Much of this site on a TIR domain-containing protein from Actinomycetes is loop, rich in glycine, alanine and proline and flanked by charged helices. Such a surface offers few large side chains to grip, so a binder faces the problem of pairing with exposed backbone while accommodating the charges on either side.

Target sequence: MTIQTVRIFLSWCRRDKVHKEALLHDLRPALRLFTDLRVEWWGDDRLMVGEEFTPAIVDRIDECDFGLLLTSTHYLVSPYIRKHELPRFAGPAADKGALPVMLGVLPPFGSEIDFGGLAELNMFSREGKSYSATTGPRRAEFAIDLAAEIRRRALGQNGYTAA

Starting binder, a nanobody: QVQLQESGGGLVQPGGSLRLSCAASGSTSGITNMGWYRQAPGKQRELVAAISRGGSIDYADSVKGRFTISRDNAKNTVYLQMNSLKPEDTAVYYCTAFDDYLNRKYWGQGTQVTVSS

Predicted starting complex, target first:
């Protein structure tokens, strides 16, 4: 059996730390259940402190296979994200694949709000609800469904089709 | 795989116009944005213009107001209308397309644009 390695850049806003940690708590085990996939996380490195731009962030984005974008209203208004991370993943000059996730509640799409190109991507959610709007067993279900979507994208990038 | 075919380059006098075209063929269903880069001899390649599937556009400051990018999604073709050309626009122009799902950027072979008297 061939194991596919995928390098995922985790893009998240520090104000969403509680929901980010809760999601990853369920997501990491769900990903380990796949025998054909190994995930390497880029950007969830606790050695990188603060919201300061560094050359290491550019290299991490350059080296990733796609970004997992944990979106929320906080994410959308973060000057650091808008300047240094989001343009790599969304919009006309994007050069990295992106899987945006509705971590927090987002306003409806409309012409009066600048979504930074996210409106043109397929936002992952369960039943149109953000992760933050889920509780109990539905949080685990969100993570399991997201893990399956991550696997589909990783295998698709390597020319495999998930059965 | 995606193949990109550029056309429309050439020699033109200062103040003149050219229209570049680039058609994508092959497995094009995942292309999210298309655009143009250029590279003059001895210089780094730079973005000229890019356009997303939804029509969002980014221009380099040096070409704003003179160049117009447009896209025909049904034909997987991107166009660059270049007006008021200057000698400093002389470069090889490269078409690009990006497939978000596959995380792949495709490049054309390049087309020469020369602006001189």
């Amino acid at each position: 059996m061939t194991i596919q390695t995928v390098r995922i850049f985790l893009s998240w806003c520090r104000r969403d730390k509680v929901h980010k940690e809760a999601l990853l708590h369920d997501l990491r085990p769900a990903l380990r259940l796949f025998t054909d996939l190994r995930v390497e996380w880029w950007g969830d490195d606790r050695l990188m402190v603060g919201e300061e731009f560094t050359p290491a962030i550019v290299d991490r984005i350059d080296e990733c296979d796609f970004g997992l974008l944990l979106t929320s209203t906080h994410y959308l208004v973060s000057p650091y994200i808008r300047k240094h991370e989001l343009p790599r993943f969304a919009g006309p000059a994007a050069d990295k694949g992106a899987l945006p996730v509705m971590l927090g509640v987002l306003p409806p799409f409309g012409s009066e709000i600048d979504f930074g190109g996210l409106a043109e991507l397929n936002m992952f959610s369960r039943e149109g609800k953000s992760y933050s709007a889920t509780t109990g067993p539905r949080r685990a279900e969100f993570a399991i469904d997201l893990a399956a979507e991550i696997r589909r994208r990783a295998l698709g990038q390597n020319g495999y089709t998930a059965a | 795989q995606v193949q990109l075919q550029e056309s429309g380059g050439g020699l033109v006098q200062p103040g003149g116009s050219l229209r570049l075209s680039c058609a994508a063929s092959g497995s094009t269903s995942g292309i999210t944005n298309m655009g143009w880069y250029r590279q003059a001899p001895g210089k780094q390649r730079e973005l000229v213009a890019a356009i997303s599937r939804g029509g969002s556009i980014d221009y380099a400051d040096s070409v704003k107001g003179r160049f117009t990018i447009s896209r025909d999604n049904a034909k997987n073709t991107v166009y660059l209308q270049m007006n008021s050309l200057k000698p400093e626009d002389t470069a090889v122009y490269y078409c690009t397309a990006f497939d978000d799902y596959l995380n792949r950027k495709y490049w054309g072979q390049g087309t020469q644009v020369t602006v001189s008297s």

Residues are numbered sequentially along each chain, without an antibody numbering scheme. All structures and changes in binding described here came from computer prediction, and none was measured.

In the starting model, the binder's CDR1 and CDR2 gathered around target P92, while CDR3 ran along the target's 94–98 loop and reached R152, R153 and Q157. Each variant was built on the running best, initially this design, and every change names a binder residue.

The first variant carried N33H/D58Y/Y101W/N103H. N33 had hydrogen-bonded to the target backbone at G91, P92 and A94, and N103 at D65 and G97. D58 lay against target P92, and Y101 engaged target R152, R153 and Q157. This binder was predicted to be a far weaker hit than the running best. It had no reliable placement on the target. Every replacement was bulkier, so crowding is a possible cause, though no single change can be blamed.

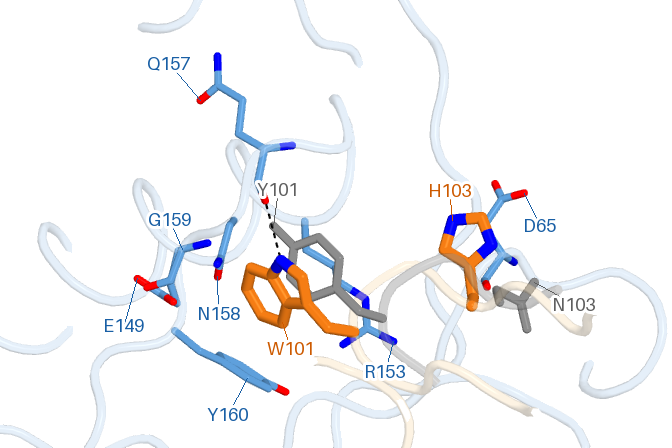
Binder changes N103H and Y101W near target D65, R153 and Q157, with old side chains gray, new ones orange and target residues blue. Each close-up shows one of several predicted models, with close polar atoms joined by dashes; some don't hold up in repeat predictions, and the text doesn't count them.

Next came N33D/I51K/L102D/N103Q. Besides the same backbone-binding asparagines, it replaced I51, which grazed target P92, and L102, which grazed target G156 and Q157. The set was predicted to impair binding severely, and the model could not settle on a complex. Aspartate lacks asparagine's side-chain hydrogen-bond donor, and glutamine holds its amide farther out, so either may have spoiled the pairing with backbone.

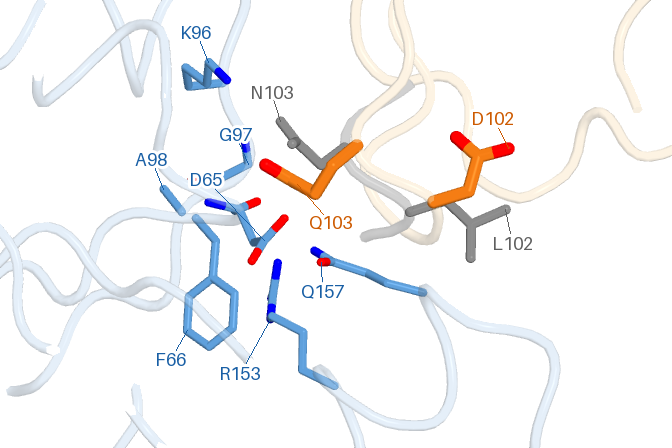
N103Q and L102D, laid onto the earlier design's pose, near target D65, G97 and Q157.

A50L/S52Y/G54R/Y101S centred on CDR2. A50 and S52 had rested on target P92, S52 also hydrogen-bonded to target E120, and G54 brushed that glutamate. Y101 lay along target R153. The result was likely a far poorer binder than the running best, with no dependable binding geometry. The space beside the proline may have been too tight for leucine and tyrosine.

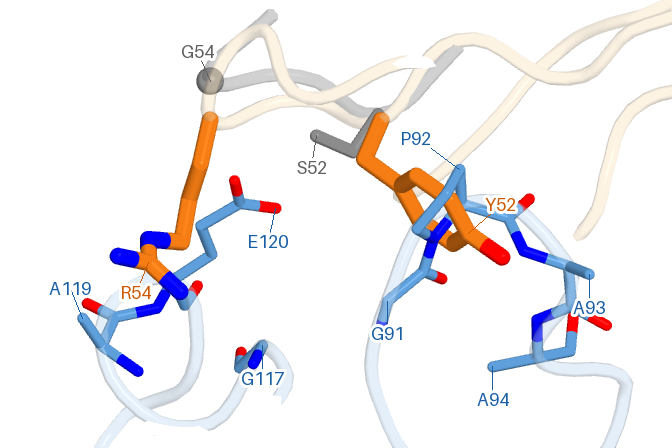
S52Y and G54R, laid onto the earlier design's pose, near target P92, A119 and E120.

D100I/L102F/N103T altered CDR3 alone. D100 had formed a salt bridge with target R153 and a hydrogen bond to target A98's backbone, L102 made only glancing contact, and N103 bonded to the backbone of target D65 and G97. The modelled interface was plausibly much less stable, and no trustworthy arrangement emerged. Isoleucine has no side-chain hydrogen bonding and threonine has a short reach, which may have left target backbone groups unpaired.

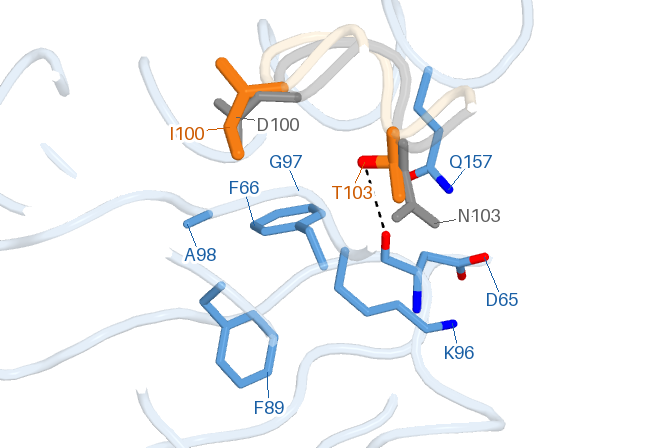
N103T and D100I near target D65, G97 and A98.

In S52T/R53P/G54L, the old serine had touched target P92 and bonded to E120, while R53 and G54 only skimmed that glutamate. This binder was a stronger predicted hit and became the running best. T52 kept the bond to target E120 and nestled against G91, P92 and E120. L54 covered target A119 and E120, bonding to the latter through its own backbone, while P53 stayed marginal. The added nonpolar surface probably outweighed the losses: binder N33 and F98 let go of target A94, and binder A50 left P92.

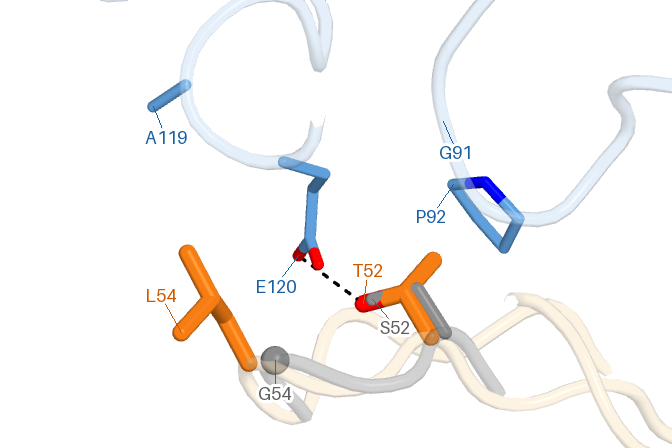
S52T and G54L beside target G91, P92, A119 and E120.

On that new background came I57M/F98Y/D100Q/L102I. I57 had brushed target P92, F98 lay across target D95, K96 and G97, D100 held target A98 and R153, and L102 touched target G156. These changes were predicted to impair binding greatly. M57 and I102 kept their contacts, and Y98 added bonds to the loop backbone. Q100 bonded to the backbone of target F89, K96 and A98 but lost R153, and binder Y101 lost bonds to target R153 and Q157. The new bonds apparently did not compensate for a looser hold on the helix.

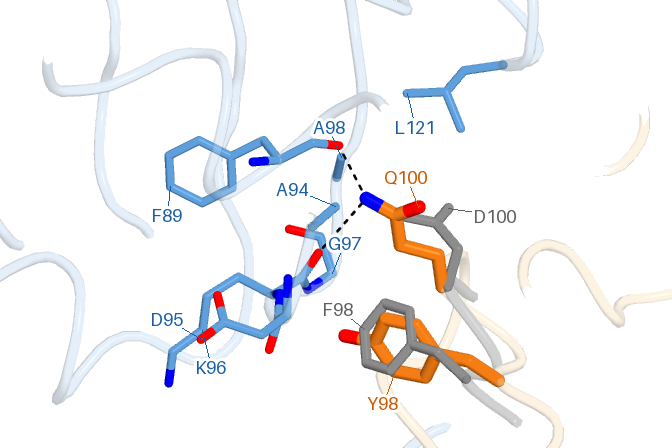
D100Q and F98Y near target F89, D95, K96, G97 and A98.

T32V/D58A/D100N/Y101F followed. T32 had no persistent contact, D58 touched target P92, D100 made the salt bridge with target R153, and Y101 bonded to the backbone of target R152 and R153. The variant was likely a better binder and became the running best. N100 gave up the salt bridge, kept the bonds to target A98 and R153, and added contact with L121. F101 lay against both arginines, V32 grazed target E120 and L121, and A58 stayed on P92. Binder N33 and A50 regained their lost contacts, though binder R104 released target Q157. Burying fewer charged groups may have helped, but the changes were not separated.

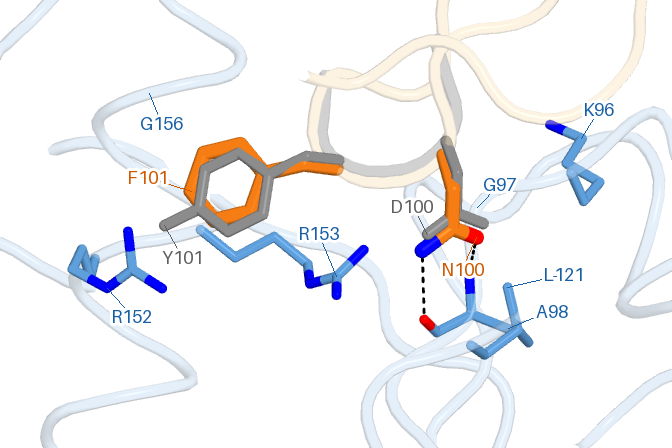
D100N and Y101F near target A98, L121, R152 and R153.

F98Y/N100F/F101H returned to CDR3, where F98 covered target D95 through G97, N100 bonded to target A98 and R153, and F101 leaned on target R152 and R153. The interface was plausibly far less stable in the prediction, which gave no credible docking. A phenyl ring at 100 may have been too large, and could not supply the amide's hydrogen bonding.

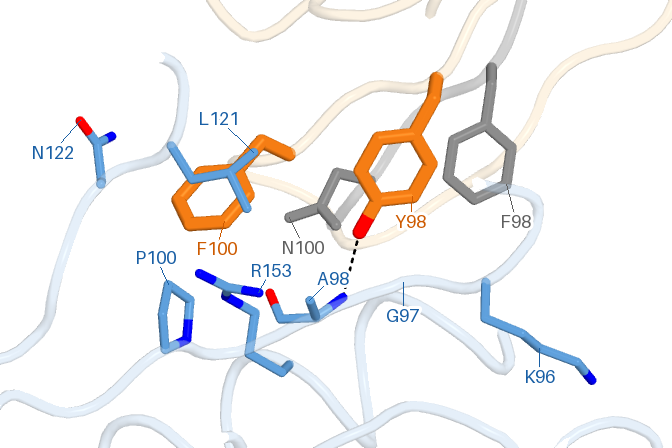
N100F and F98Y near target K96, G97, A98 and L121.

A58T/F98W/F101Y changed the alanine on target P92 and the phenylalanines on the 95–97 loop and the arginine pair. This binder was a weaker predicted hit than the running best. T58 still met target P92, but W98 lost G97 and Y101 lost R152. Both rings grew yet touched less of the target, suggesting a poorer fit.

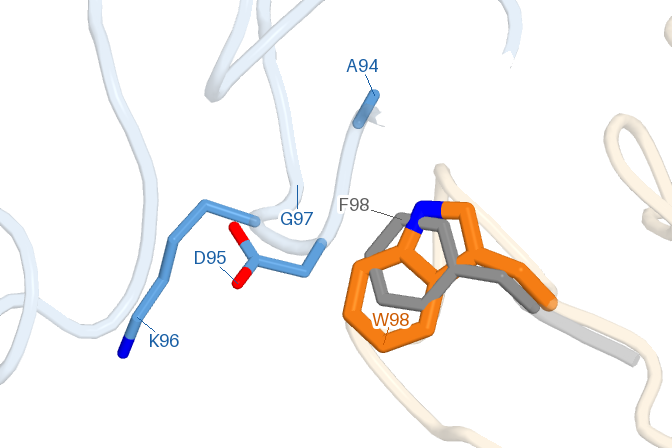
F98W beside target A94, D95, K96 and G97.

T28I/S29F/K105R replaced residues that had no lasting contact with the target. It was predicted to improve binding and became the running best. I28 and F29 remained out of contact, while R105 hydrogen-bonded to the backbone of target A94. Arginine's long reach and donor-rich tip offer the simplest explanation, although indirect effects of the CDR1 changes cannot be excluded.

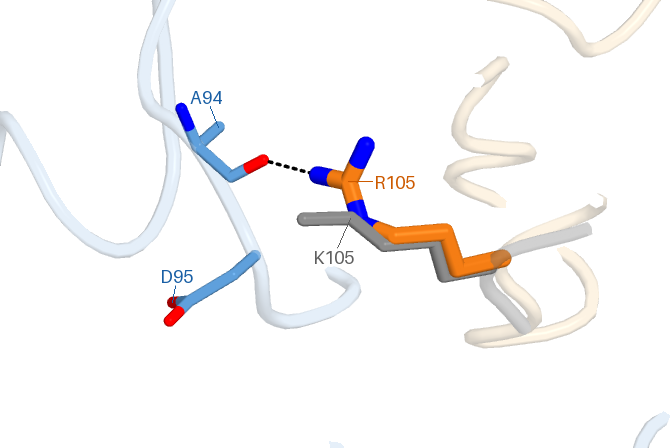
K105R near target A94 and D95.

In S56E/F101L/N103H, S56 had rested on target P92, F101 on target R152 and R153, and N103 had bonded to the backbone of target D65 and G97. The variant was likely a poorer binder than the running best. E56 stayed on the proline but approached target D114, a like charge. L101 only skimmed target N122 and R153, H103 touched target F66 and G97 without the backbone bonds, and binder N100 lost its bond to target R153. Repulsion and a looser CDR3 may both have contributed.

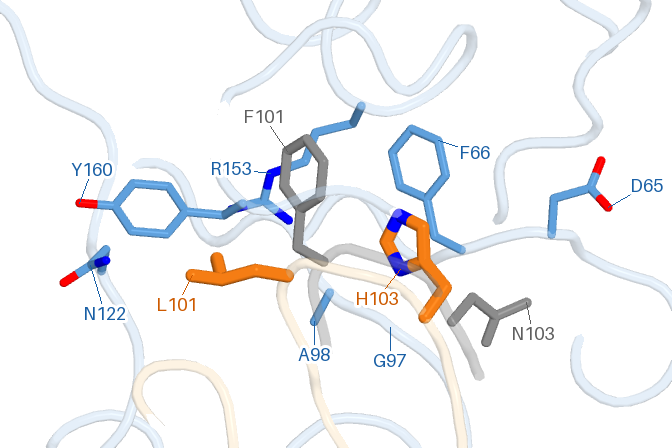
N103H and F101L near target D65, F66, G97 and R153.

L54A/G55D/N103E altered the leucine covering target A119 and E120, a glycine grazing E120, and the asparagine bonded to target D65 and G97. The modelled interface was plausibly much less stable. A54 kept only its backbone bond, and D55 made no lasting contact. E103 gained a salt bridge with target K96 but lost D65. Small gains elsewhere apparently could not offset the lost leucine surface and extra negative charge near acidic target residues.

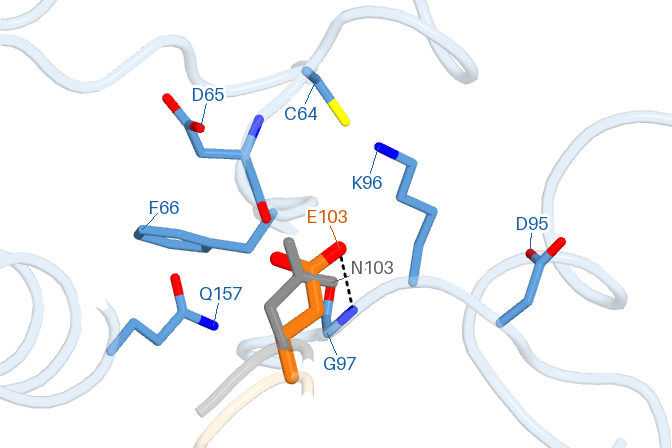
N103E near target D65, K96 and G97.

T52I/L54Y/N103I/R105V replaced T52 and L54, both against target E120, along with N103 and R105, both bonded to target backbone. This binder was predicted to be a far weaker hit, and its position on the target was unresolved. Removing side-chain hydrogen bonding at 52, 103 and 105 together is a plausible cause.

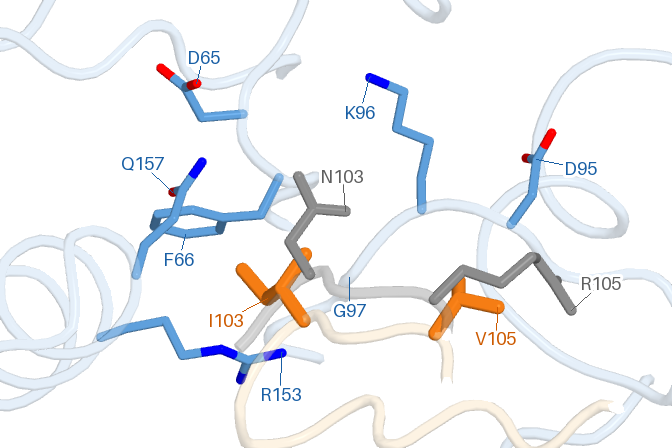
N103I and R105V near target D65, D95, K96 and G97.

In F29S/P53K/F101P, F29 had no stable contact, P53 grazed target E120, and F101 lay on target R152 and R153. The set left predicted binding about unchanged, so the running best stayed. S29 remained out of contact, and K53 bonded to target E120 through its backbone. P101 lost target R152 but kept R153 and the bond to Q157, while binder V32 left target L121. Gains and losses may have cancelled, and an aromatic ring at 101 seemed dispensable in this combination.

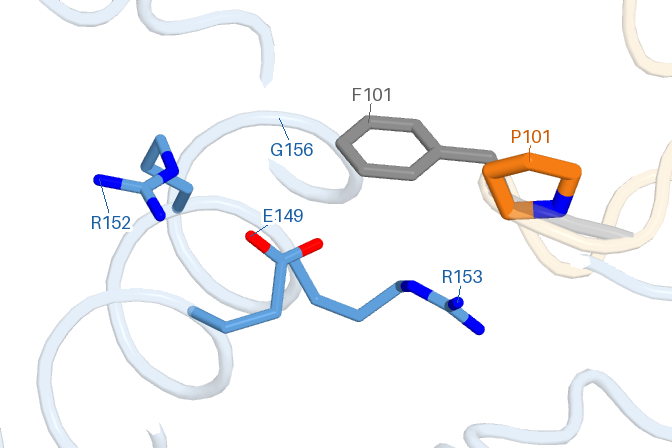
F101P near target E149, R152, R153 and G156.

T52R/I57F/N103S changed the threonine against target G91, P92 and E120, the isoleucine brushing P92, and the asparagine bonded to target D65 and G97. It was likely a far poorer binder than the running best. Yet R52 formed a salt bridge with target E120, S103 kept the backbone bonds, and F57 stayed peripheral. Binder N33, L54 and S56 lost target G91, A119 and P92, respectively, so the long arginine may have displaced its neighbours.

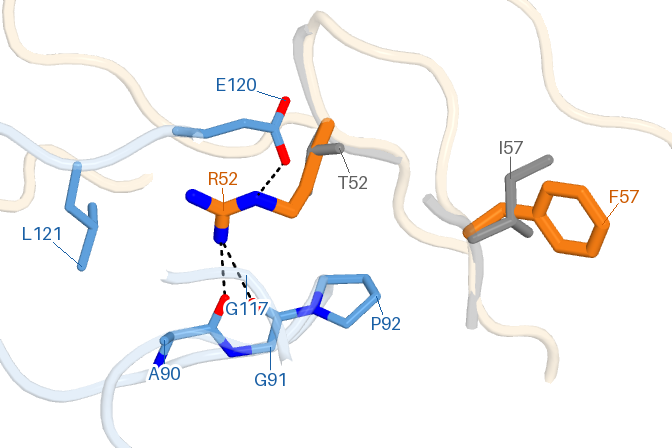
T52R and I57F near target A90, G91, P92 and E120.

N33V/L54R/N100E replaced the asparagine bonded to target G91, P92 and A94, the leucine on target A119 and E120, and the asparagine bonded to target A98. The predicted interface was plausibly far less stable, with no convincing bound structure. Neither valine nor charged glutamate can donate side-chain hydrogen bonds, which may have outweighed any attraction between the new charges and the target.

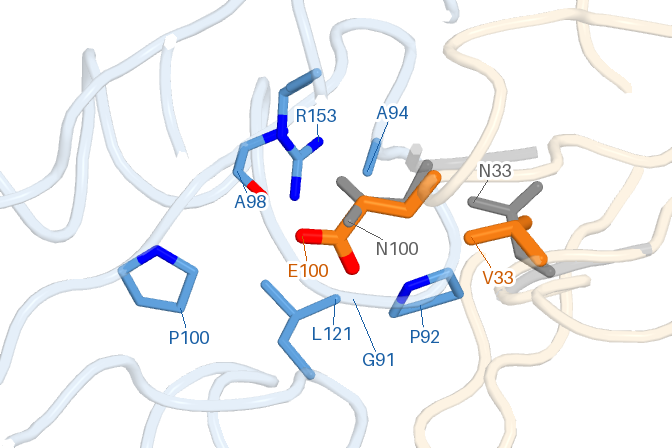
N100E and N33V, laid onto the earlier design's pose, near target P92, A94, A98 and R153.

In T52M/S56P/F98I, T52 had bonded to target E120, S56 had touched target P92, and F98 had covered target D95 through G97. This binder was a far weaker predicted hit than the running best. With no reliable complex, contacts cannot explain the result, though losing the threonine hydroxyl and the flat ring may have mattered.

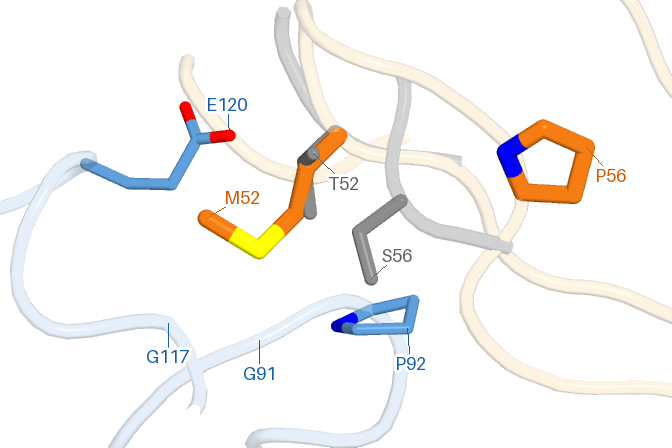
T52M and S56P, laid onto the earlier design's pose, near target G91, P92 and E120.

The best design overall combined S52T/R53P/G54L, T32V/D58A/D100N/Y101F and T28I/S29F/K105R. It was predicted to bind far better than the start, with a confidently modelled interface.

Final sequence: QVQLQESGGGLVQPGGSLRLSCAASGSIFGIVNMGWYRQAPGKQRELVAAITPLGSIAYADSVKGRFTISRDNAKNTVYLQMNSLKPEDTAVYYCTAFDNFLNRRYWGQGTQVTVSS

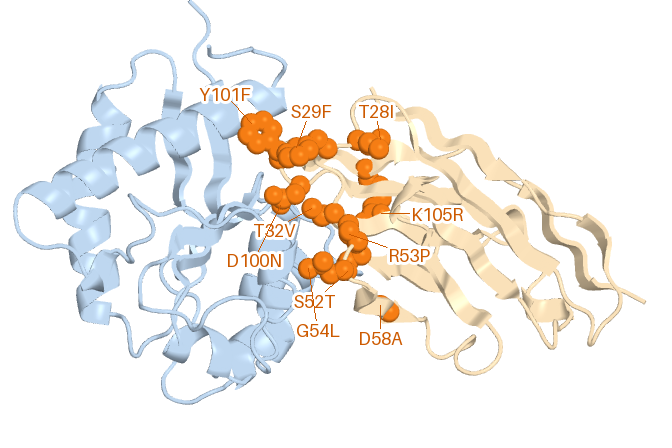
The final complex, with the target pale blue, the binder pale orange and side chains that differ from the start as orange spheres.

Because changes always came in groups, preferences at single positions remain inferences. The predictions favor neutral amides at binder positions 33, 100 and 103, paired with the backbone of the target's 91–98 loop and D65, and an arginine at 105 reaching target A94. Around target P92 they favor small side chains at binder 50, 56 and 58, with threonine at 52 bonding to target E120. Nonpolar cover comes from binder L54 over target A119 and E120, V32 against target L121, and F98 along target D95 through G97. Binder 101 should stay against target R153, as phenylalanine and proline both did.

The predictions argue against bulky side chains at binder 52 or 100, new acids near target D65, D114 or E120, and replacing N33 or N103, since every variant that did so fared worse. They also discourage trading close fit for a salt bridge: the variants that gained one fell behind, and the best design gave up the one it started with.